# Reading a Greasy Groove Ringed with Arginine

How does a small protein hold a surface that is oily in one place and strongly charged in the next? The target here is an HTH marR-type domain-containing protein from Gemmatimonas, and its site poses that problem. Leu25, Pro26, Pro28, Leu65 and Leu69 offer greasy contact. Arg64, Arg102 and Arg105 bring positive charge, and Ser55, Ser57, Asn58, Ser60, Thr61 and Ser68 ask for polar partners.

The binder is a 74-residue minibinder that meets this site with two helices and the loop between them. Structures are modelled, and whether a swap helps, harms or spares binding is likewise a computed judgment, not a measurement.

Target sequence: MRASQHPAVVEFLDRFSAMMEPEGLPRPAGRMLGLFFVDGGPFTAEELSERLQISRSNVSTTVRLLESLGVVHRTRMPGERTDRFRLHDDPFVPMLQASVMRANRMRTLVRECRSALPASLKPAAQRLRPLEQFFGHAAEWLAGMAGAWPGGRRPRG

Starting binder, the first parent: MSREERFRKEVKFLRAALRYLYKEGLNNTELFDDAEETADEMLEELAGDPNAEELIREIEDLKEEIREVRRALQ

Co-folded model of the target and the binder:
């Protein structure tokens, strides 16, 4: 029996994807991510399409999304016609690093607004300072977590 | 499931993926290229279908959103 067919895994994929959706992760991507955490691969796109019951085009877009997050990567072995996809050996550090980037983008947005305000809007610029500081501290904290994550900085072979 | 249902689900998924990339600050040019190619393929399949005008408009709007997100993440 494949792990993805076990009732507990079926329920996990459904609920995990539903819990991730408010974070903005589309349901097919959440289901695929959950599958990779349960069974790290490697999978072909056809196997992913069959296991997740989604089109090959949808698989292609979904794996690229997960590759962007740094949690999945593709390989092609000599003599094979198709790519294989597998869970990254250390998926959690890239996930934290993506959060650092988002916090820094928010910090930059706030700073740009503050820098553009004229002297007549000094109270507004001052009100935005704690928000800029919040995103700066968040970025530093998340980067510290990424650097300290157990086993995250080193392949375990 | 009908072709229109499949295409509307694909459009909805691609919009969600684009918005996620934007929110996370993840610049993935290959995903943007693939999304635009998928949109073009759907438009080619719908060409000449008199009942597909609204769906065609939705796909064209998706293509504009791809360009907007790509630009914003540069």
């Amino acid at each position: 029996m494949r792990a993805s067919q076990h009732p507990a895994v079926v329920e996990f994929l459904d609920r995990f994807s539903a819990m991730m959706e408010p974070e903005g992760l589309p349901r097919p991507a959440g289901r695929m991510l959950g599958l990779f955490f349960v069974d790290g691969g490697p999978f072909t796109a056809e196997e992913l399409s069959e296991r997740l019951q989604i089109s090959r085009s949808n698989v292609s877009t979904t794996v690229r999304l997960l590759e962007s997050l740094g949690v999945v990567h593709r390989t092609r072995m000599p003599g094979e016609r198709t790519d294989r996809f597998r869970l990254h050996d250390d998926p959690f550090v890239p996930m934290l690093q993506a959060s650092v980037m988002r916090a820094n983008r928010m910090r930059t947005l706030v700073r740009e607004c503050r820098s553009a305000l004229p002297a007549s809007l000094k109270p507004a610029a001052q009100r935005l300072r704690p928000l800029e500081q919040f995103f700066g501290h968040a970025a530093e904290w998340l980067a510290g977590m990424a650097g300290a994550w157990p086993g995250g900085r080193r392949p375990r072979g | 499931m009908s072709r229109e249902e499949r295409f509307r689900k694909e459009v909805k998924f691609l919009r969600a993926a684009l918005r996620y990339l934007y929110k996370e600050g993840l610049n993935n040019t290959e995903l943007f290229d693939d999304a635009e190619e998928t949109a073009d393929e759907m438009l080619e399949e719908l060409a000449g279908d008199p009942n597909a005008e609204e769906l065609i408009r939705e796909i064209e709007d998706l293509k504009e959103e791809i360009r907007e997100v790509r630009r914003a993440l540069q």

At the start, binder Phe13, Ala16 and Tyr20 lie against the target's prolines and leucines, while binder Glu24, Glu30 and Asp34 pair with its arginines. Each candidate below changes the current parent, and a candidate that scores above it becomes the next parent.

## Glu10Asn/Tyr22Leu/Gly25Leu

What happens when two helix 1 residues and one loop residue change together, losing a charge and gaining two leucines?

Result: the candidate scores far below the parent, which stays. In the parent, Glu10 lightly touches target Ser55, Ser57 and Asn58, while Tyr22 and Gly25 graze Arg105. None of the three replacements settles into a reliable modelled position. The added leucines perhaps find little greasy surface near Arg105, but the three effects cannot be separated.

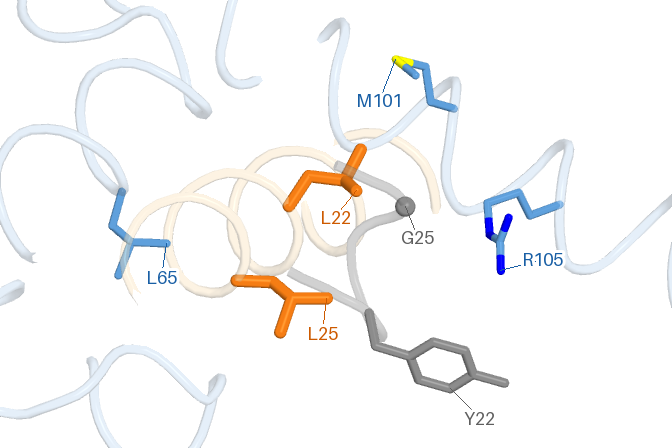
Tyr22Leu and Gly25Leu laid onto the earlier design's pose, with the old side chains gray, the new ones orange, and target Leu65, Met101 and Arg105 blue. Only one of the repeated predictions is pictured each time, with dashes for its possible hydrogen bonds; the text counts only contacts that most of the models share.

## Ala17Val/Gly25Glu

Can a slightly larger greasy side chain on helix 1, joined by a negative charge in the loop, serve this site?

Result: predicted binding is greatly improved, and this candidate becomes the parent. Ala17 rests on target Leu65; Val17 rests on Thr61 instead. Glu25 lightly touches Arg105, where its negative charge probably suits the arginine. Binder Tyr20 also gains Pro26, and Glu24 adds a salt bridge to Arg105. Which swap matters more remains open.

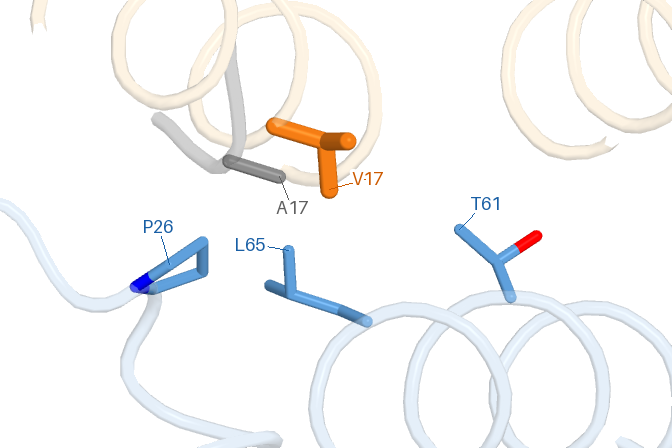
Ala17Val beside target Pro26, Thr61 and Leu65.

## Tyr20Met

Tyr20 sits midway along helix 1. Could a flexible, greasy methionine do the work of its ring?

Result: the swap is predicted to destabilize the complex, so the parent stays. Tyr20 covers target Gly24, Leu25, Pro26, Leu65 and Leu69. Met20 keeps all of these except Pro26. Losing the flat aromatic ring, which suits proline well, is a likely reason.

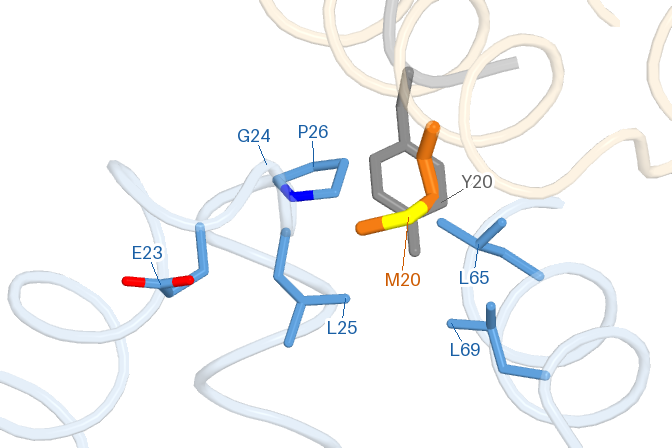
Tyr20Met among target Gly24, Leu25, Pro26, Leu65 and Leu69.

## Glu10Ser/Ala16Thr/Leu21Ala

Suppose three helix 1 positions change at once: one loses its charge, one gains a hydroxyl and one shrinks. Does the interface tolerate it?

Result: this candidate scores below the parent, which is kept. Glu10 hydrogen-bonds to target Ser57, whereas Ser10 only brushes Asn58. Thr16 still covers Pro26, as Ala16 does, and Ala21 loses the slight touch that Leu21 has on Leu65. The shorter side chains at 10 and 21 may simply reach less, though no single swap can be blamed.

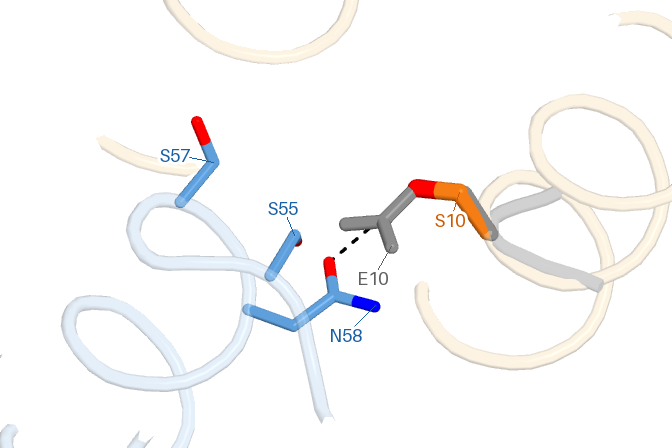
Glu10Ser near target Ser55, Ser57 and Asn58.

## Leu26Ile

Leucine and isoleucine have the same atoms in a different arrangement. Does the difference matter in the loop?

Result: the swap is computed to be favorable, and Ile26 joins the parent. Leu26 lightly touches target Ser68 and Leu69; Ile26 does the same and adds a faint touch on Leu65. So small a change in contact does not really explain the gain.

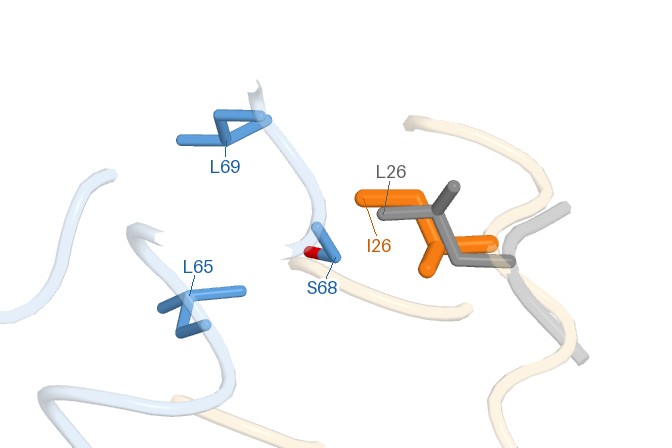
Leu26Ile near target Leu65, Ser68 and Leu69.

## Phe13His/Lys23Gly/Ile26Phe

What if helix 1 trades a greasy ring for a polar one and a lysine for glycine, while the loop takes on a bulky ring?

Result: predicted binding is sharply reduced, and the parent stands. Phe13 covers target Pro26, Pro28, Asn58 and Thr61. His13 gains hydrogen bonds to Asn58 and Thr61 but gives up Pro26. Gly23 loses the bond that Lys23 makes to the backbone of Glu23, while Phe26 rests on Ser68. The more polar ring may suit the prolines less, but three swaps share this result.

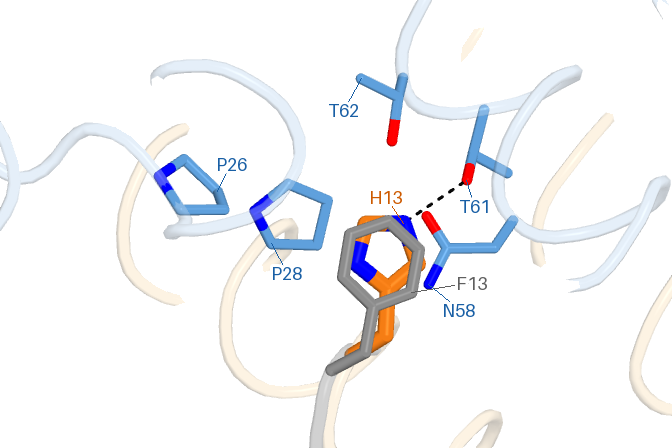
Phe13His beside target Pro26, Pro28, Asn58, Thr61 and Thr62.

## Glu30Asp

Glu30 lies on helix 2. Is the charge enough if the side chain gets shorter?

Result: predicted binding is essentially unchanged, and the parent stays. Both Glu30 and Asp30 lie against target Arg64 and form a salt bridge with it. Keeping the negative charge plausibly accounts for the tie.

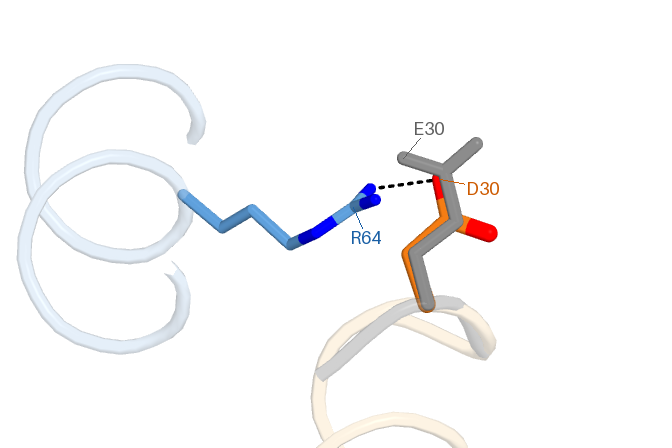
Glu30Asp facing target Arg64.

## Leu14Phe/Glu24His

Can helix 1 take a larger greasy group at 14 while an acid gives way to histidine at 24?

Result: the pair is computed to be strongly unfavorable, and the parent remains. Phe14 makes fuller contact with target Thr61 than Leu14 does. Glu24, however, has salt bridges to Arg102 and Arg105, and His24 merely lies against Arg102. The lost negative charge is a reasonable suspect, though Phe14 may also contribute.

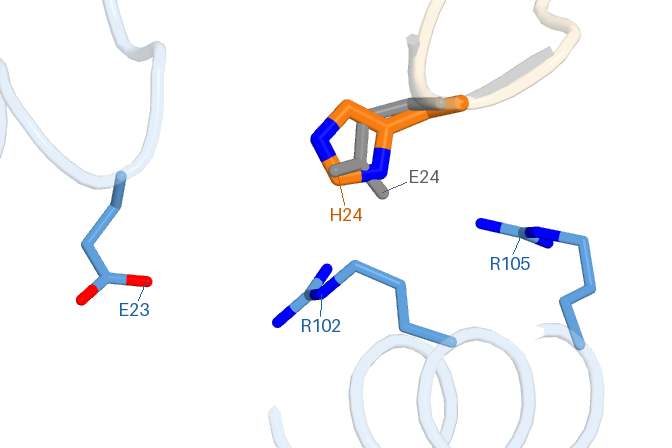
Glu24His near target Glu23, Arg102 and Arg105.

## Glu24Arg

Now position 24 changes alone. What does a full reversal of charge do?

Result: the candidate scores below the parent, which is retained. Both of Glu24's salt bridges disappear. Arg24 bonds to the backbone of target Glu23 but sits close to Arg102, a like charge that probably repels it. Binder Glu25 picks up a salt bridge to Arg105, evidently without making up the difference.

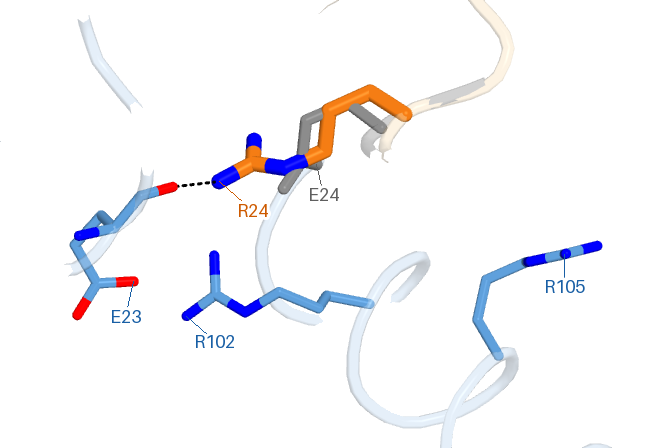
Glu24Arg near target Glu23, Arg102 and Arg105.

## Phe13Leu/Asp34Gln

Can a greasy residue without a ring replace Phe13 while, on helix 2, an acid becomes its neutral relative?

Result: together the swaps are predicted to destabilize the complex, and the parent holds. Leu13 touches the same target residues as Phe13: Pro26, Pro28, Asn58 and Thr61. Gln34 hydrogen-bonds to Ser60 and Arg64 but gives up Asp34's salt bridge to Arg64. Losing a ring and a charge may both cost something; the shares are unknown.

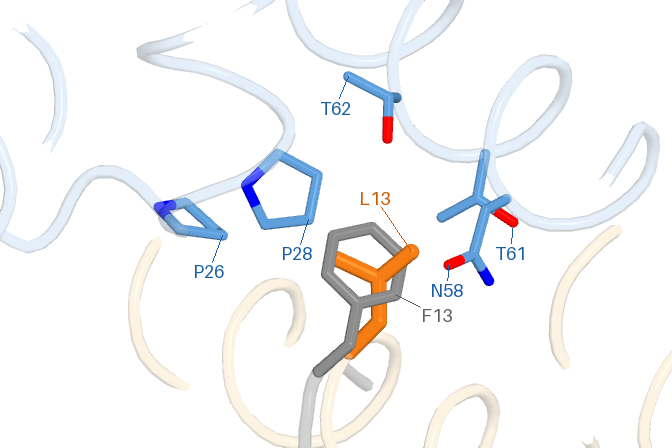
Phe13Leu beside target Pro26, Pro28, Asn58, Thr61 and Thr62.

## Glu10Thr/Leu31Phe

Does helix 2 have room for a ring at 31 when Glu10 also becomes a small polar residue?

Result: this candidate scores far below the parent, which stays. Leu31 covers target Thr61, Arg64 and Leu65, yet neither Phe31 nor Thr10 has a reliable modelled placement. Phenylalanine's bulk may not fit where leucine does, but Glu10's slight contacts are lost too.

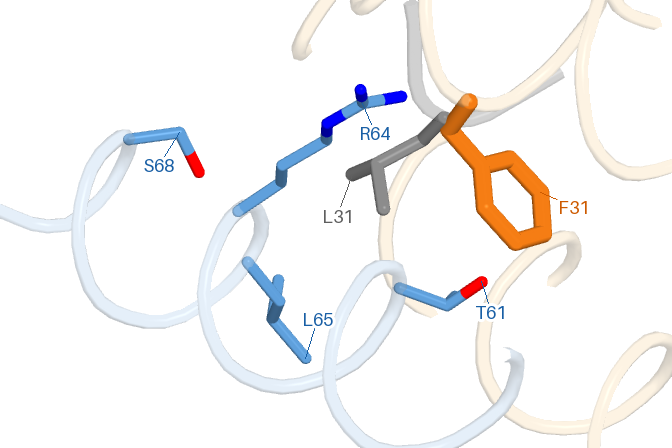
Leu31Phe near target Thr61, Arg64, Leu65 and Ser68.

## Glu4Ile/Thr38Gln

What comes of a greasy residue near the start of helix 1 and a longer polar one on helix 2?

Result: predicted binding is about the same, so the parent is kept. Neither Glu4 nor Ile4 holds steady contact with the target. Thr38 only grazes Ser57, while Gln38 hydrogen-bonds to Thr61, presumably thanks to its greater length. That extra bond brings no visible gain in this pairing.

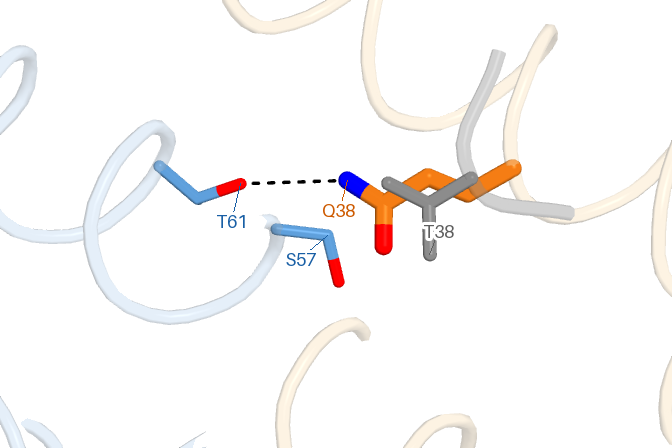
Thr38Gln near target Ser57 and Thr61.

## Glu10Leu/Tyr20Phe

If position 20 keeps its ring but loses the hydroxyl, and Glu10 turns greasy, does the interface hold?

Result: predicted binding is much reduced, and the parent stays. Phe20 covers the same target residues as Tyr20, so the listed contacts at 20 do not explain the drop. Leu10 has no steady partner, and binder Glu25 loses its contact with Arg105. A greasy side chain probably suits the polar surroundings of position 10 poorly, but the blame cannot be divided.

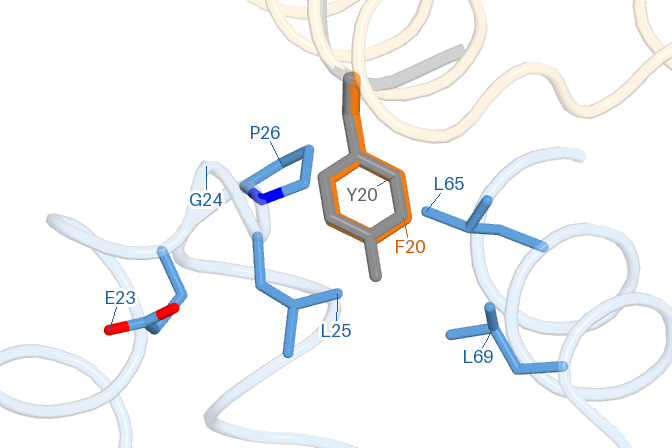
Tyr20Phe among target Leu25, Pro26, Leu65 and Leu69.

## Phe13Tyr/Glu30Asp/Thr38Gln

What if position 13 keeps its ring and gains a hydroxyl, while Asp30 and Gln38 return together?

Result: the trio is predicted to stabilize the complex and becomes the parent. Tyr13 keeps Phe13's contacts with target Pro26, Pro28, Asn58 and Thr61 and adds a hydrogen bond to Thr62. Gln38 bonds to Thr61 and to the backbone of Ser57. Asp30 now only grazes Arg64, without the salt bridge. The new polar bonds offer a likely reason, though the credit is shared.

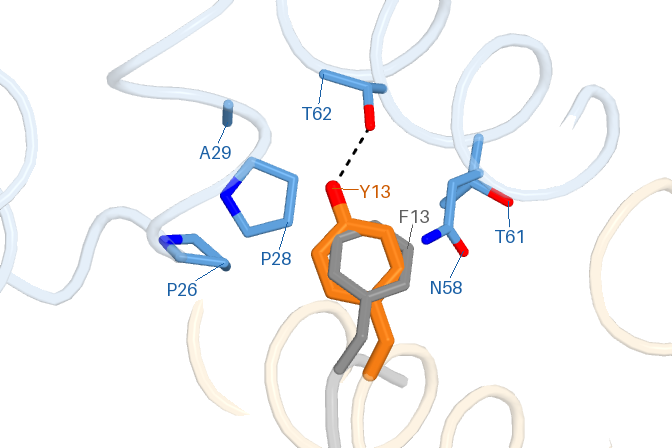
Phe13Tyr beside target Pro26, Pro28, Asn58, Thr61 and Thr62.

## Leu31Val

Can position 31 give up a little length and stay greasy?

Result: the swap is computed to be unfavorable, and the parent stays. Leu31 covers target Arg64 and Leu65; Val31 keeps only Arg64. The shorter side chain probably leaves Leu65 less well covered.

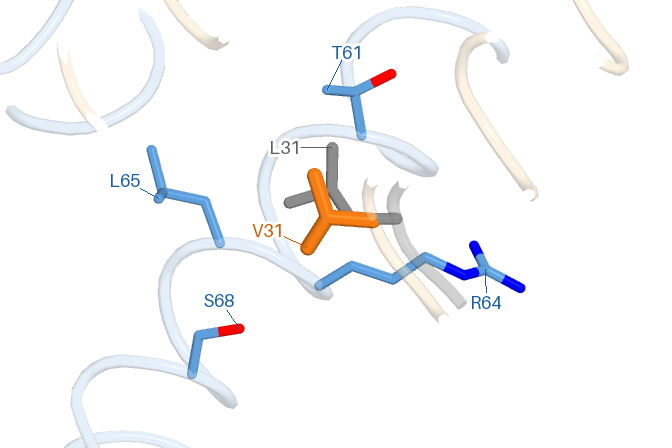
Leu31Val near target Thr61, Arg64, Leu65 and Ser68.

## Ile26Asp/Asp34Tyr

What if the loop gains an acid while helix 2 trades one for a ring?

Result: the candidate scores level with the parent, which is kept. Asp26 hydrogen-bonds to target Ser68. Tyr34 gives up the salt bridge to Arg64 but lies against Ser60, Thr61 and Arg64. Binder Gln38 loses its bonds to Ser57 and Thr61. Gains and losses may cancel, and either swap could be hiding the other's effect.

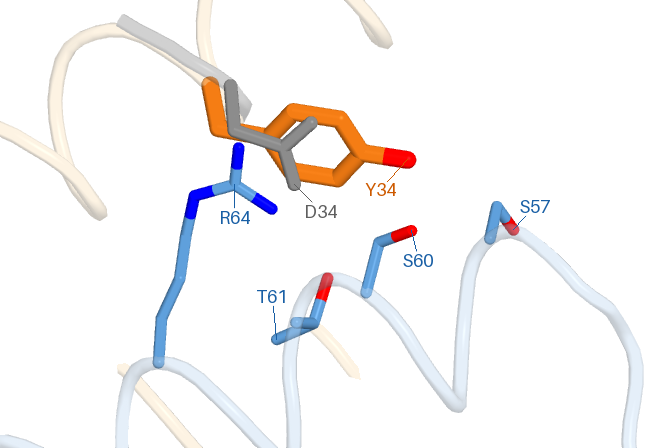
Asp34Tyr near target Ser57, Ser60, Thr61 and Arg64.

## Lys23Ala/Glu24Asn/Leu31Val

Finally, what if Val31 returns alongside two helix 1 swaps that remove charge?

Result: predicted binding falls far below the parent's, and the parent stands. Ala23 loses Lys23's side-chain bond to the backbone of target Glu23. Asn24 still bonds to Arg102, but the salt bridges to Arg102 and Arg105 are gone, and Val31 again misses Leu65. Losing the negative charge at 24 is a plausible contributor, not an isolated cause.

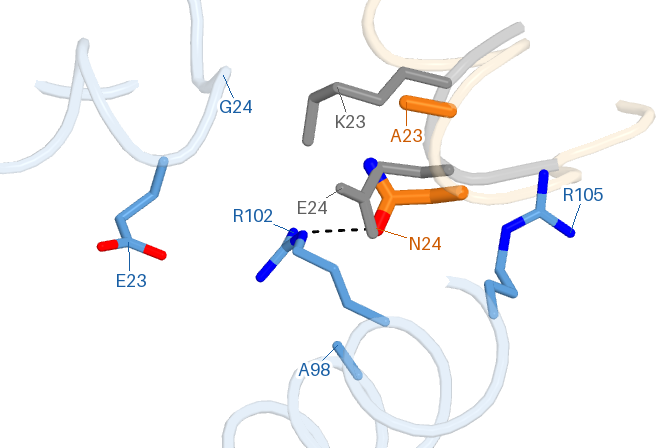
Lys23Ala and Glu24Asn near target Glu23, Arg102 and Arg105.

## The Final Design

The overall best is the parent set by Phe13Tyr/Glu30Asp/Thr38Gln, which also carries Val17, Glu25 and Ile26. It scores far above the starting design.

Final binder: MSREERFRKEVKYLRAVLRYLYKEEINNTDLFDDAEEQADEMLEELAGDPNAEELIREIEDLKEEIREVRRALQ

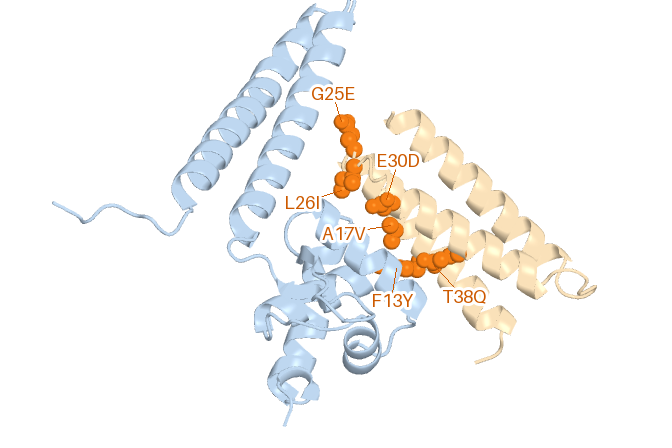
The whole final complex, with the target pale blue, the binder pale orange, and the side chains that differ from the start shown as orange spheres.

## What This Target Wants from a Binder

The predictions favor an aromatic residue at position 20, over target Leu25, Pro26, Leu65 and Leu69: methionine alone scores lower, and phenylalanine was tried only alongside another swap. Position 13 also seems to want a ring, with tyrosine in the best design and leucine or histidine only in weaker combinations.

Position 24 calls for a negative charge facing Arg102 and Arg105. Arginine there is unfavorable by itself, and histidine and asparagine appear only in candidates that fall far behind. Position 31 favors leucine: valine alone scores lower, and phenylalanine fares badly in company.

Other preferences are softer. Val17 and Glu25 arrive together in a large gain. Ile26 edges out leucine for reasons the contacts do not show. Position 30 accepts either acid, and Gln38 is neutral in one pairing and part of a gain in another. Position 34 is unsettled, since the acid's replacements came only in pairs. Every replacement of Glu10 belongs to a losing candidate, so keeping it is prudent though unproven.

What the predictions advise against, then, is positive charge facing the arginines at 24, trimming the greasy contact at 31, and giving up the ring at 20.